The starting design is a 64-residue minibinder that lays two helices against an OmpR-family response regulator from Cupriavidus.

Starting design: DREREERLAWRWLLRQIEDLKRRARRMSREEKEEQKEAFYNYFRIYKEYFGKDTDELVRLVEKI

Target: MRIAALEDDPARAIVLERALHPGGHTLARFRSSQPMIEAMRREPFDLLLLDRDVAGTNADDLLDWVRRTLGHGMPVMMLGQSDAEEVVVGCLAAGADAYVPQPARCDELRARIEALTRRAAVPGMTVATVPPGALGDTSDQLVCGVFRFAVAEHRVWVNSMTVALSPKEYALALLLFRNLGALVTRRAMIEHVWPATGIKEQARTIDSHLSRVRTKLALWPFNGIMLRSVYRLGSRLDPIETAVATRGRPSLAAL

The binder meets two patches of the target, mostly loop, one around Met161 and the other around Trp220 and Phe222. Its first helix places Trp12 between them, while its second runs past both. Target residues discussed here all have three-digit numbers. Structures and outcomes alike are computed, not measured. Each change is made to the baseline, the best design so far.

Does tyrosine in place of Leu13 gain or lose affinity? Prediction: it loses affinity. The leucine, on the first helix, has no stable target contact. Tyrosine reaches the target's Phe222, but Arg23 stops packing against Thr162, and Ala38 against Met161. The larger ring may disturb how the helices sit.

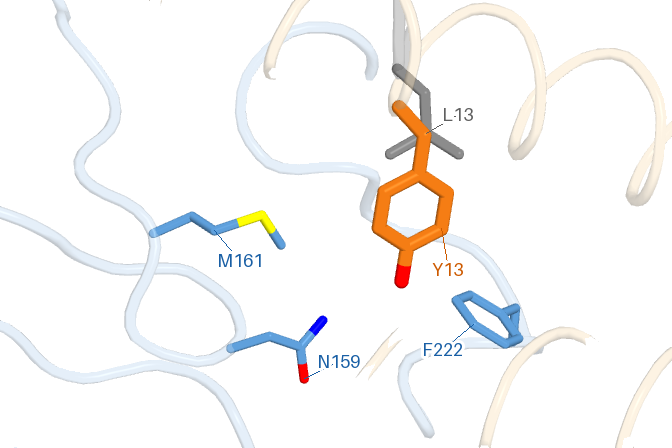
Tyrosine (orange) in place of Leu13 (gray), with target residues Asn159, Met161 and Phe222 (blue). Throughout, dashed lines are the polar contacts of just the one model drawn; a bond that most other predictions lack is treated as absent in the text.

Does glutamine in place of Leu8 improve binding? Prediction: binding is about the same. Both side chains lie against the target's Trp220, suggesting that this first-helix position tolerates a polar tip. Leucine stays.

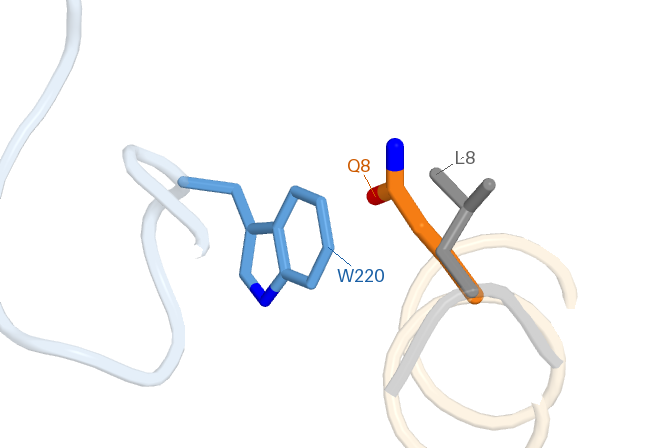
Glutamine in place of Leu8, with the target's Trp220.

Is the effect of asparagine in place of Tyr42 positive, negative or null? Prediction: positive, and this becomes the baseline. The second-helix tyrosine touches the target's Asn159, Met161 and Phe222 and hydrogen-bonds to Asn223. Asparagine gives up the last two partners but hydrogen-bonds to both the backbone and side chain of Asn159. That pairing seems to outweigh the losses, which include Trp12's bond to Thr215 and Tyr49's contact with Ala243.

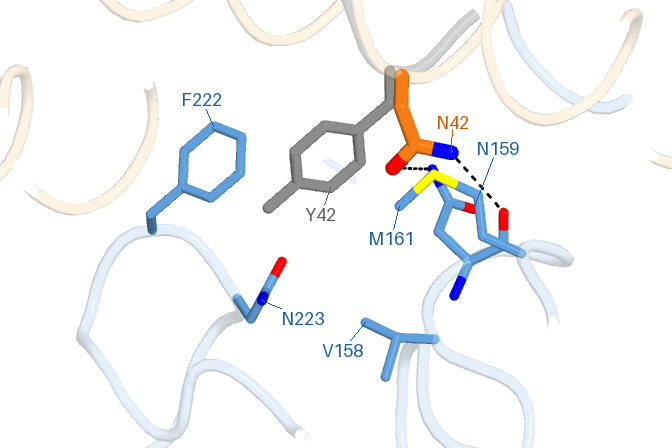
Asparagine in place of Tyr42, with the target's Asn159, Met161, Phe222 and Asn223.

How does alanine in place of Gln35 alter the interaction? Prediction: it weakens. From the second helix, glutamine hydrogen-bonds to the target's backbone at Ser160 and Thr162, and to the Thr162 side chain. Alanine keeps no lasting contact, presumably lacking both the reach and the amide.

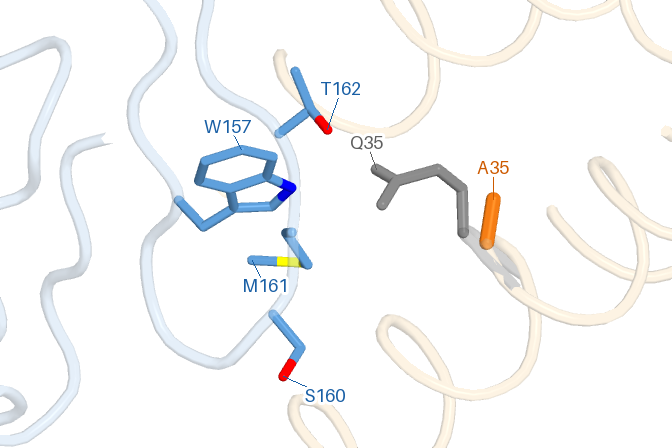
Alanine in place of Gln35, with the target's Ser160, Met161 and Thr162.

What does leucine in place of Glu5 do to binding? Prediction: it impairs binding. The glutamate, early in the first helix, rests on the target's Pro221 and Phe222 and bonds to the latter's backbone. Leucine touches Trp220 and Pro221, but greasy contact apparently cannot replace that hydrogen bond.

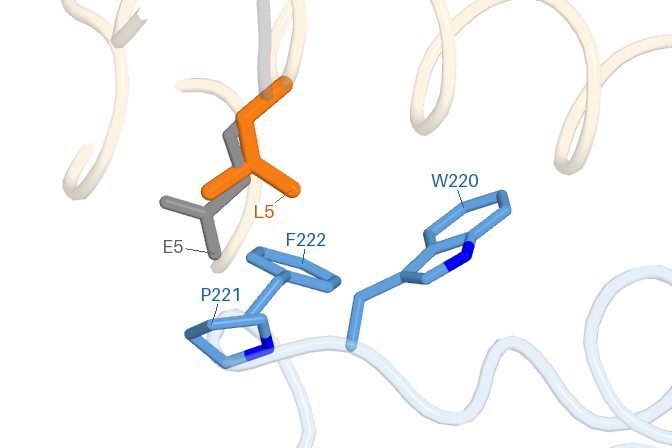
Leucine in place of Glu5, with the target's Trp220, Pro221 and Phe222.

Does methionine in place of Trp12 gain or lose affinity? Prediction: it loses a great deal. Tryptophan nestles among the target's Val158, Met161, Ala218 and Trp220 and hydrogen-bonds to the Lys216 backbone. The methionine design cannot be placed reliably on the target, which suggests that the broad indole ring is an anchor.

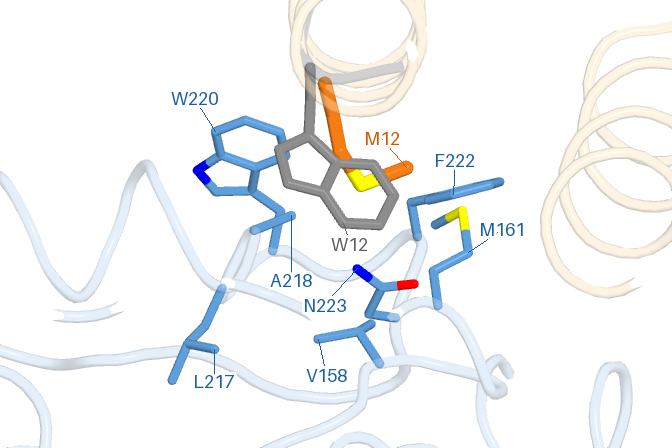
Methionine in place of Trp12, overlaid on the earlier pose, with the target's Val158, Met161, Ala218 and Trp220.

Does serine in place of Asn42 improve binding? Prediction: no, binding worsens. Serine still touches the target's Met161 but loses the hydrogen bonds to Asn159, probably because it is too short. Elsewhere, Trp12 regains its Thr215 bond, while Leu13 loses a contact it has in the baseline with Met161.

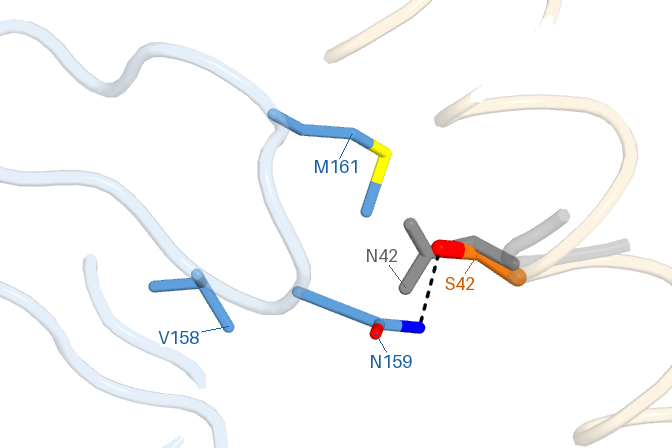
Serine in place of Asn42, with the target's Val158, Asn159 and Met161.

Is the effect of arginine in place of Ile45 positive, negative or null? Prediction: positive, so Arg45 joins Asn42 in the baseline. The second-helix isoleucine only grazes the target's Asn159, Phe222 and Arg247. Arginine lies along Phe222 and hydrogen-bonds to its backbone and to Asn223. A long stem with a polar tip seems to suit this partly aromatic, partly polar loop.

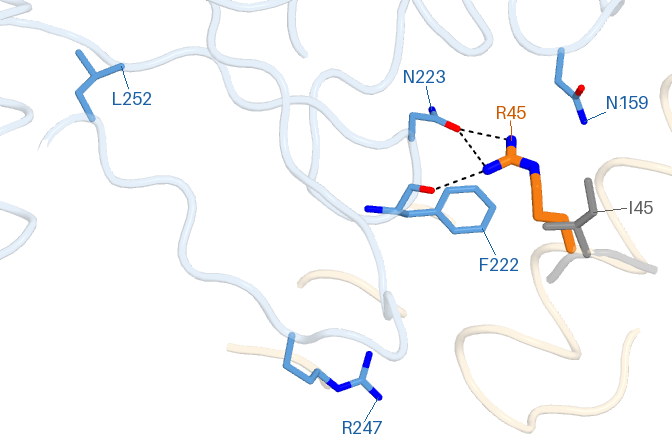
Arginine in place of Ile45, with the target's Asn159, Phe222, Asn223 and Arg247.

How does tyrosine in place of Gln16 alter the interaction? Prediction: it weakens sharply. The first-helix glutamine touches the target's Met161. Tyrosine adds Asn159, but the binder shifts: Ala9 and Trp12 meet Phe222, while Glu5 loses its backbone bond there and its contact with Pro221. Making room for the ring may cost a better overall fit.

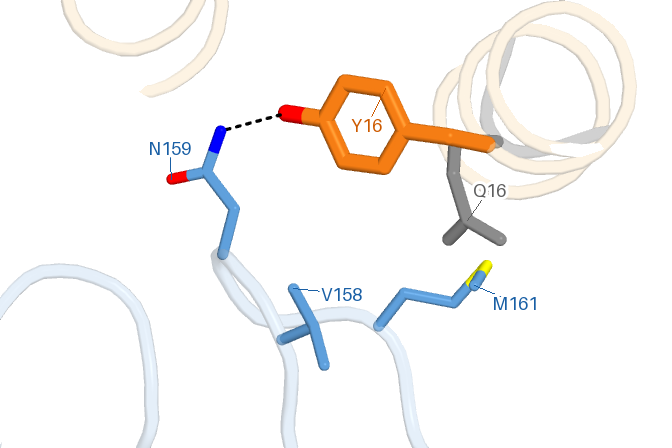
Tyrosine in place of Gln16, with the old binder overlaid on the new pose and the target's Asn159 and Met161.

What does arginine in place of Glu37 do to binding? Prediction: it leaves binding essentially unchanged. Neither side chain makes lasting contact from this second-helix position, which probably explains why reversing the charge matters so little. Glutamate stays.

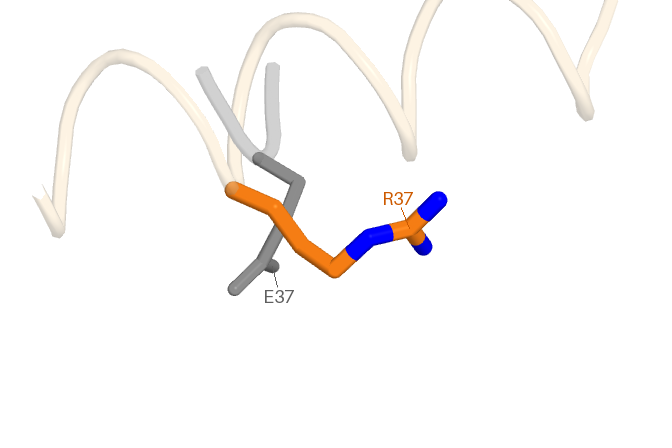
Arginine in place of Glu37, with no target residue near enough to show.

Does asparagine in place of Arg23 gain or lose affinity? Prediction: neither, and arginine stays. From the first helix, arginine touches the target's Thr162 and bonds to its backbone, whereas asparagine holds on to nothing. That contact appears dispensable, perhaps because Gln35 also engages Thr162.

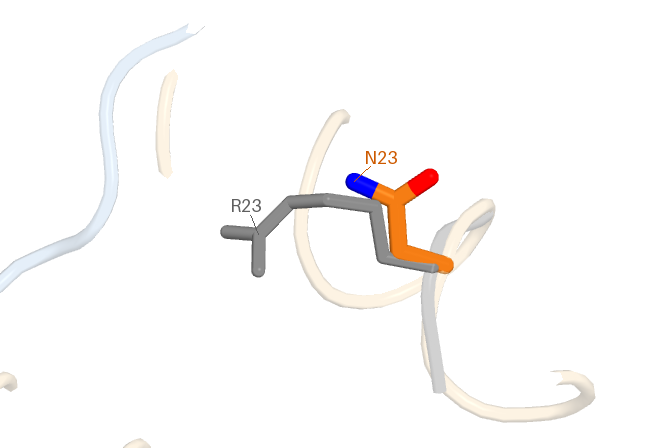
Asparagine in place of Arg23, with the old binder overlaid on the new pose and no target residue nearby.

Does isoleucine in place of Phe39 improve binding? Prediction: no, it is far worse. Both second-helix residues touch the target's Met161. Ala9 and Gln35 gain some packing and Arg23 loses some, which hardly explains so large a drop. Possibly a flat aromatic face suits methionine better than a branched side chain does.

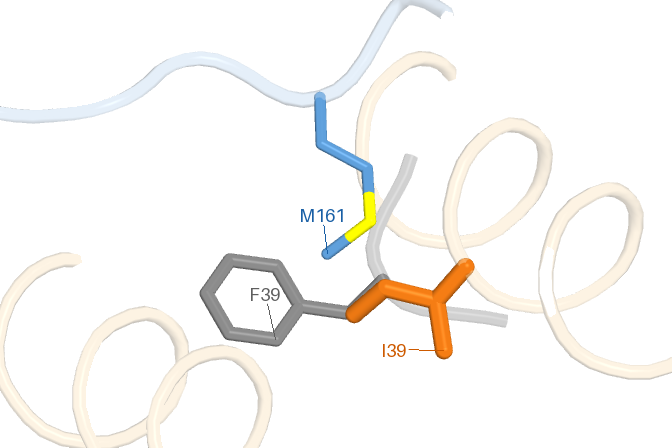
Isoleucine in place of Phe39, with the target's Met161.

Is the effect of leucine in place of Ala9 positive, negative or null? Prediction: roughly null, so the baseline stands. The first-helix alanine just brushes the target's Trp220 and Phe222. Leucine settles against both, and Trp12 regains its Thr215 bond, but Leu13 leaves Met161 and Tyr46 leaves Phe222. The gains and losses may cancel.

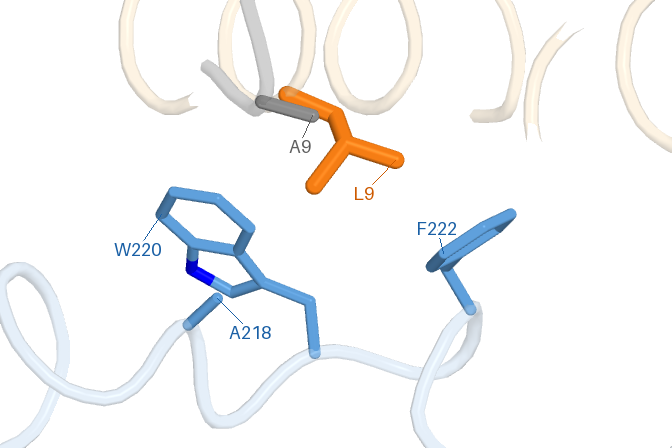
Leucine in place of Ala9, with the target's Ala218, Trp220 and Phe222.

How does aspartate in place of Asn42 alter the interaction? Prediction: it is greatly diminished. Aspartate bonds to the target's Ser160 and Met161 instead of Asn159, and the binder moves. Tyr46 picks up Asn159, but Glu5 and Gln35 lose backbone bonds to Phe222 and Ser160, respectively. Aspartate is charged and lacks asparagine's side-chain hydrogen-bond donor, a likely cause of the rearrangement.

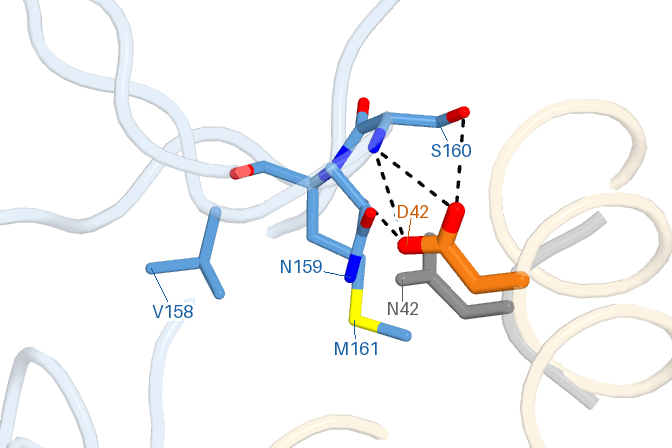
Aspartate in place of Asn42, with the old binder overlaid on the new pose and the target's Asn159, Ser160 and Met161.

What does valine in place of Leu8 do to binding? Prediction: it impairs binding. Valine still touches the target's Trp220, though Leu13 loses Met161. Since glutamine is tolerated here, valine's shorter reach or poorer fit in a helix may matter more than greasiness.

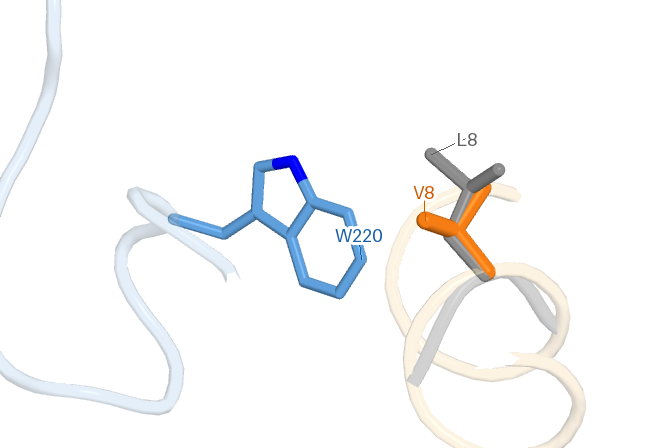
Valine in place of Leu8, with the old binder overlaid on the new pose and the target's Trp220.

Does tyrosine in place of Phe50 gain or lose affinity? Prediction: it loses affinity. Either ring meets the target's Phe222 from the second helix, so the contacts leave the cost of the added hydroxyl unexplained.

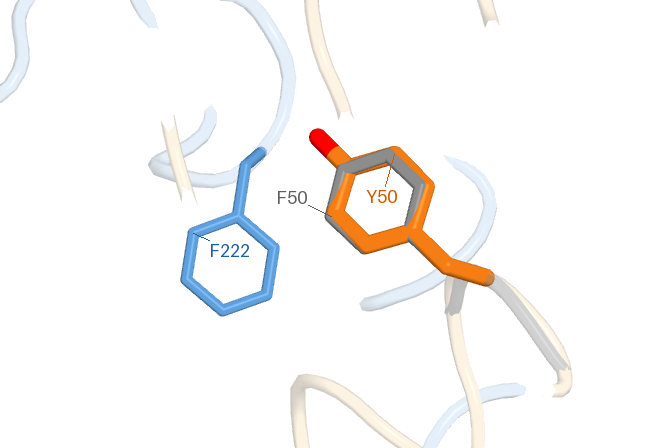
Tyrosine in place of Phe50, with the old binder overlaid on the new pose and the target's Phe222.

Does methionine in place of Trp12 improve binding now that Arg45 is present? Prediction: no, it is again far worse. Tryptophan bridges the target's Met161 and Trp220 patches and bonds to Lys216, while methionine yields no trustworthy pose. Arg45 evidently cannot compensate.

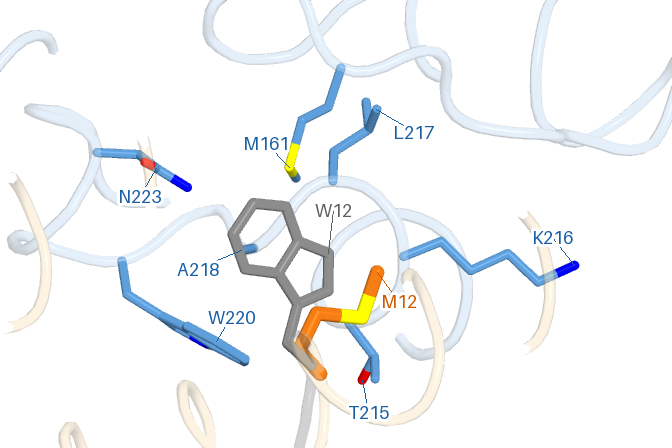
Methionine in place of Trp12, overlaid on the earlier pose, with the target's Met161, Lys216, Ala218 and Trp220.

Is the effect of serine in place of Ala9 positive, negative or null? Prediction: positive, and serine is kept. Where alanine only skims the target's rings, serine hydrogen-bonds to Trp220 and rests against Phe222. Since leucine's extra bulk brings no net gain, the benefit plausibly comes from a small, well-placed hydroxyl.

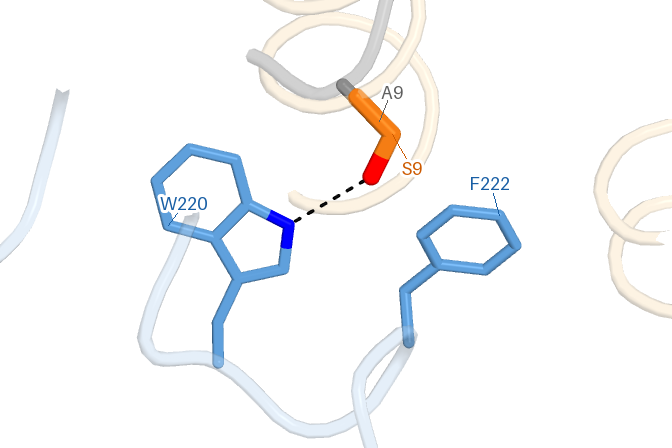
Serine in place of Ala9, with the target's Trp220 and Phe222.

The best design overall carries Ser9, Asn42 and Arg45. Its interface is modelled with confidence, and it is predicted to bind far better than the starting design.

Final design: DREREERLSWRWLLRQIEDLKRRARRMSREEKEEQKEAFYNNFRRYKEYFGKDTDELVRLVEKI

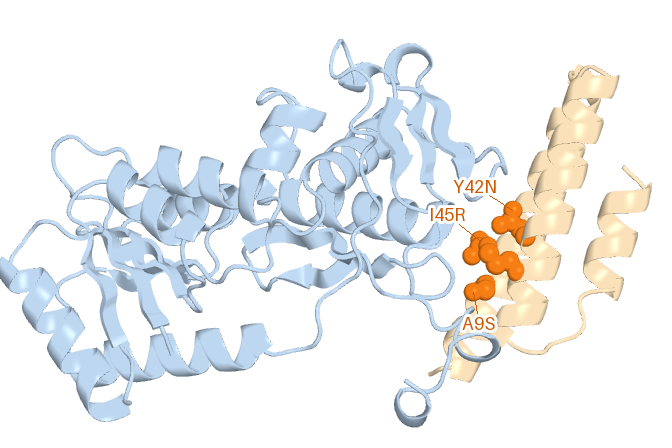
The final complex, with the target pale blue, the binder pale orange and the changed side chains Ser9, Asn42 and Arg45 as orange spheres.

For this target, the predictions favor an aromatic core surrounded by hydrogen bonds to its loops. The binder's core is Trp12 between the two patches, Phe39 against the target's Met161 and Phe50 against its Phe222. Around it, they favor neutral amides at 35 and 42 for the target's loop from Asn159 to Thr162, glutamate at 5 and arginine at 45 for the Phe222 backbone, and a small hydroxyl at 9 for Trp220. Position 8 accepts leucine or glutamine, and positions 23 and 37 tolerate the changes tried.

The predictions disfavor trading the rings at 12 or 39 for smaller side chains, putting tyrosine at 13, 16 or 50, shortening 8 or 35, and giving up the hydrogen bond at 5. Position 42 is especially particular: asparagine outdoes tyrosine, serine and, by a wide margin, the similarly shaped aspartate.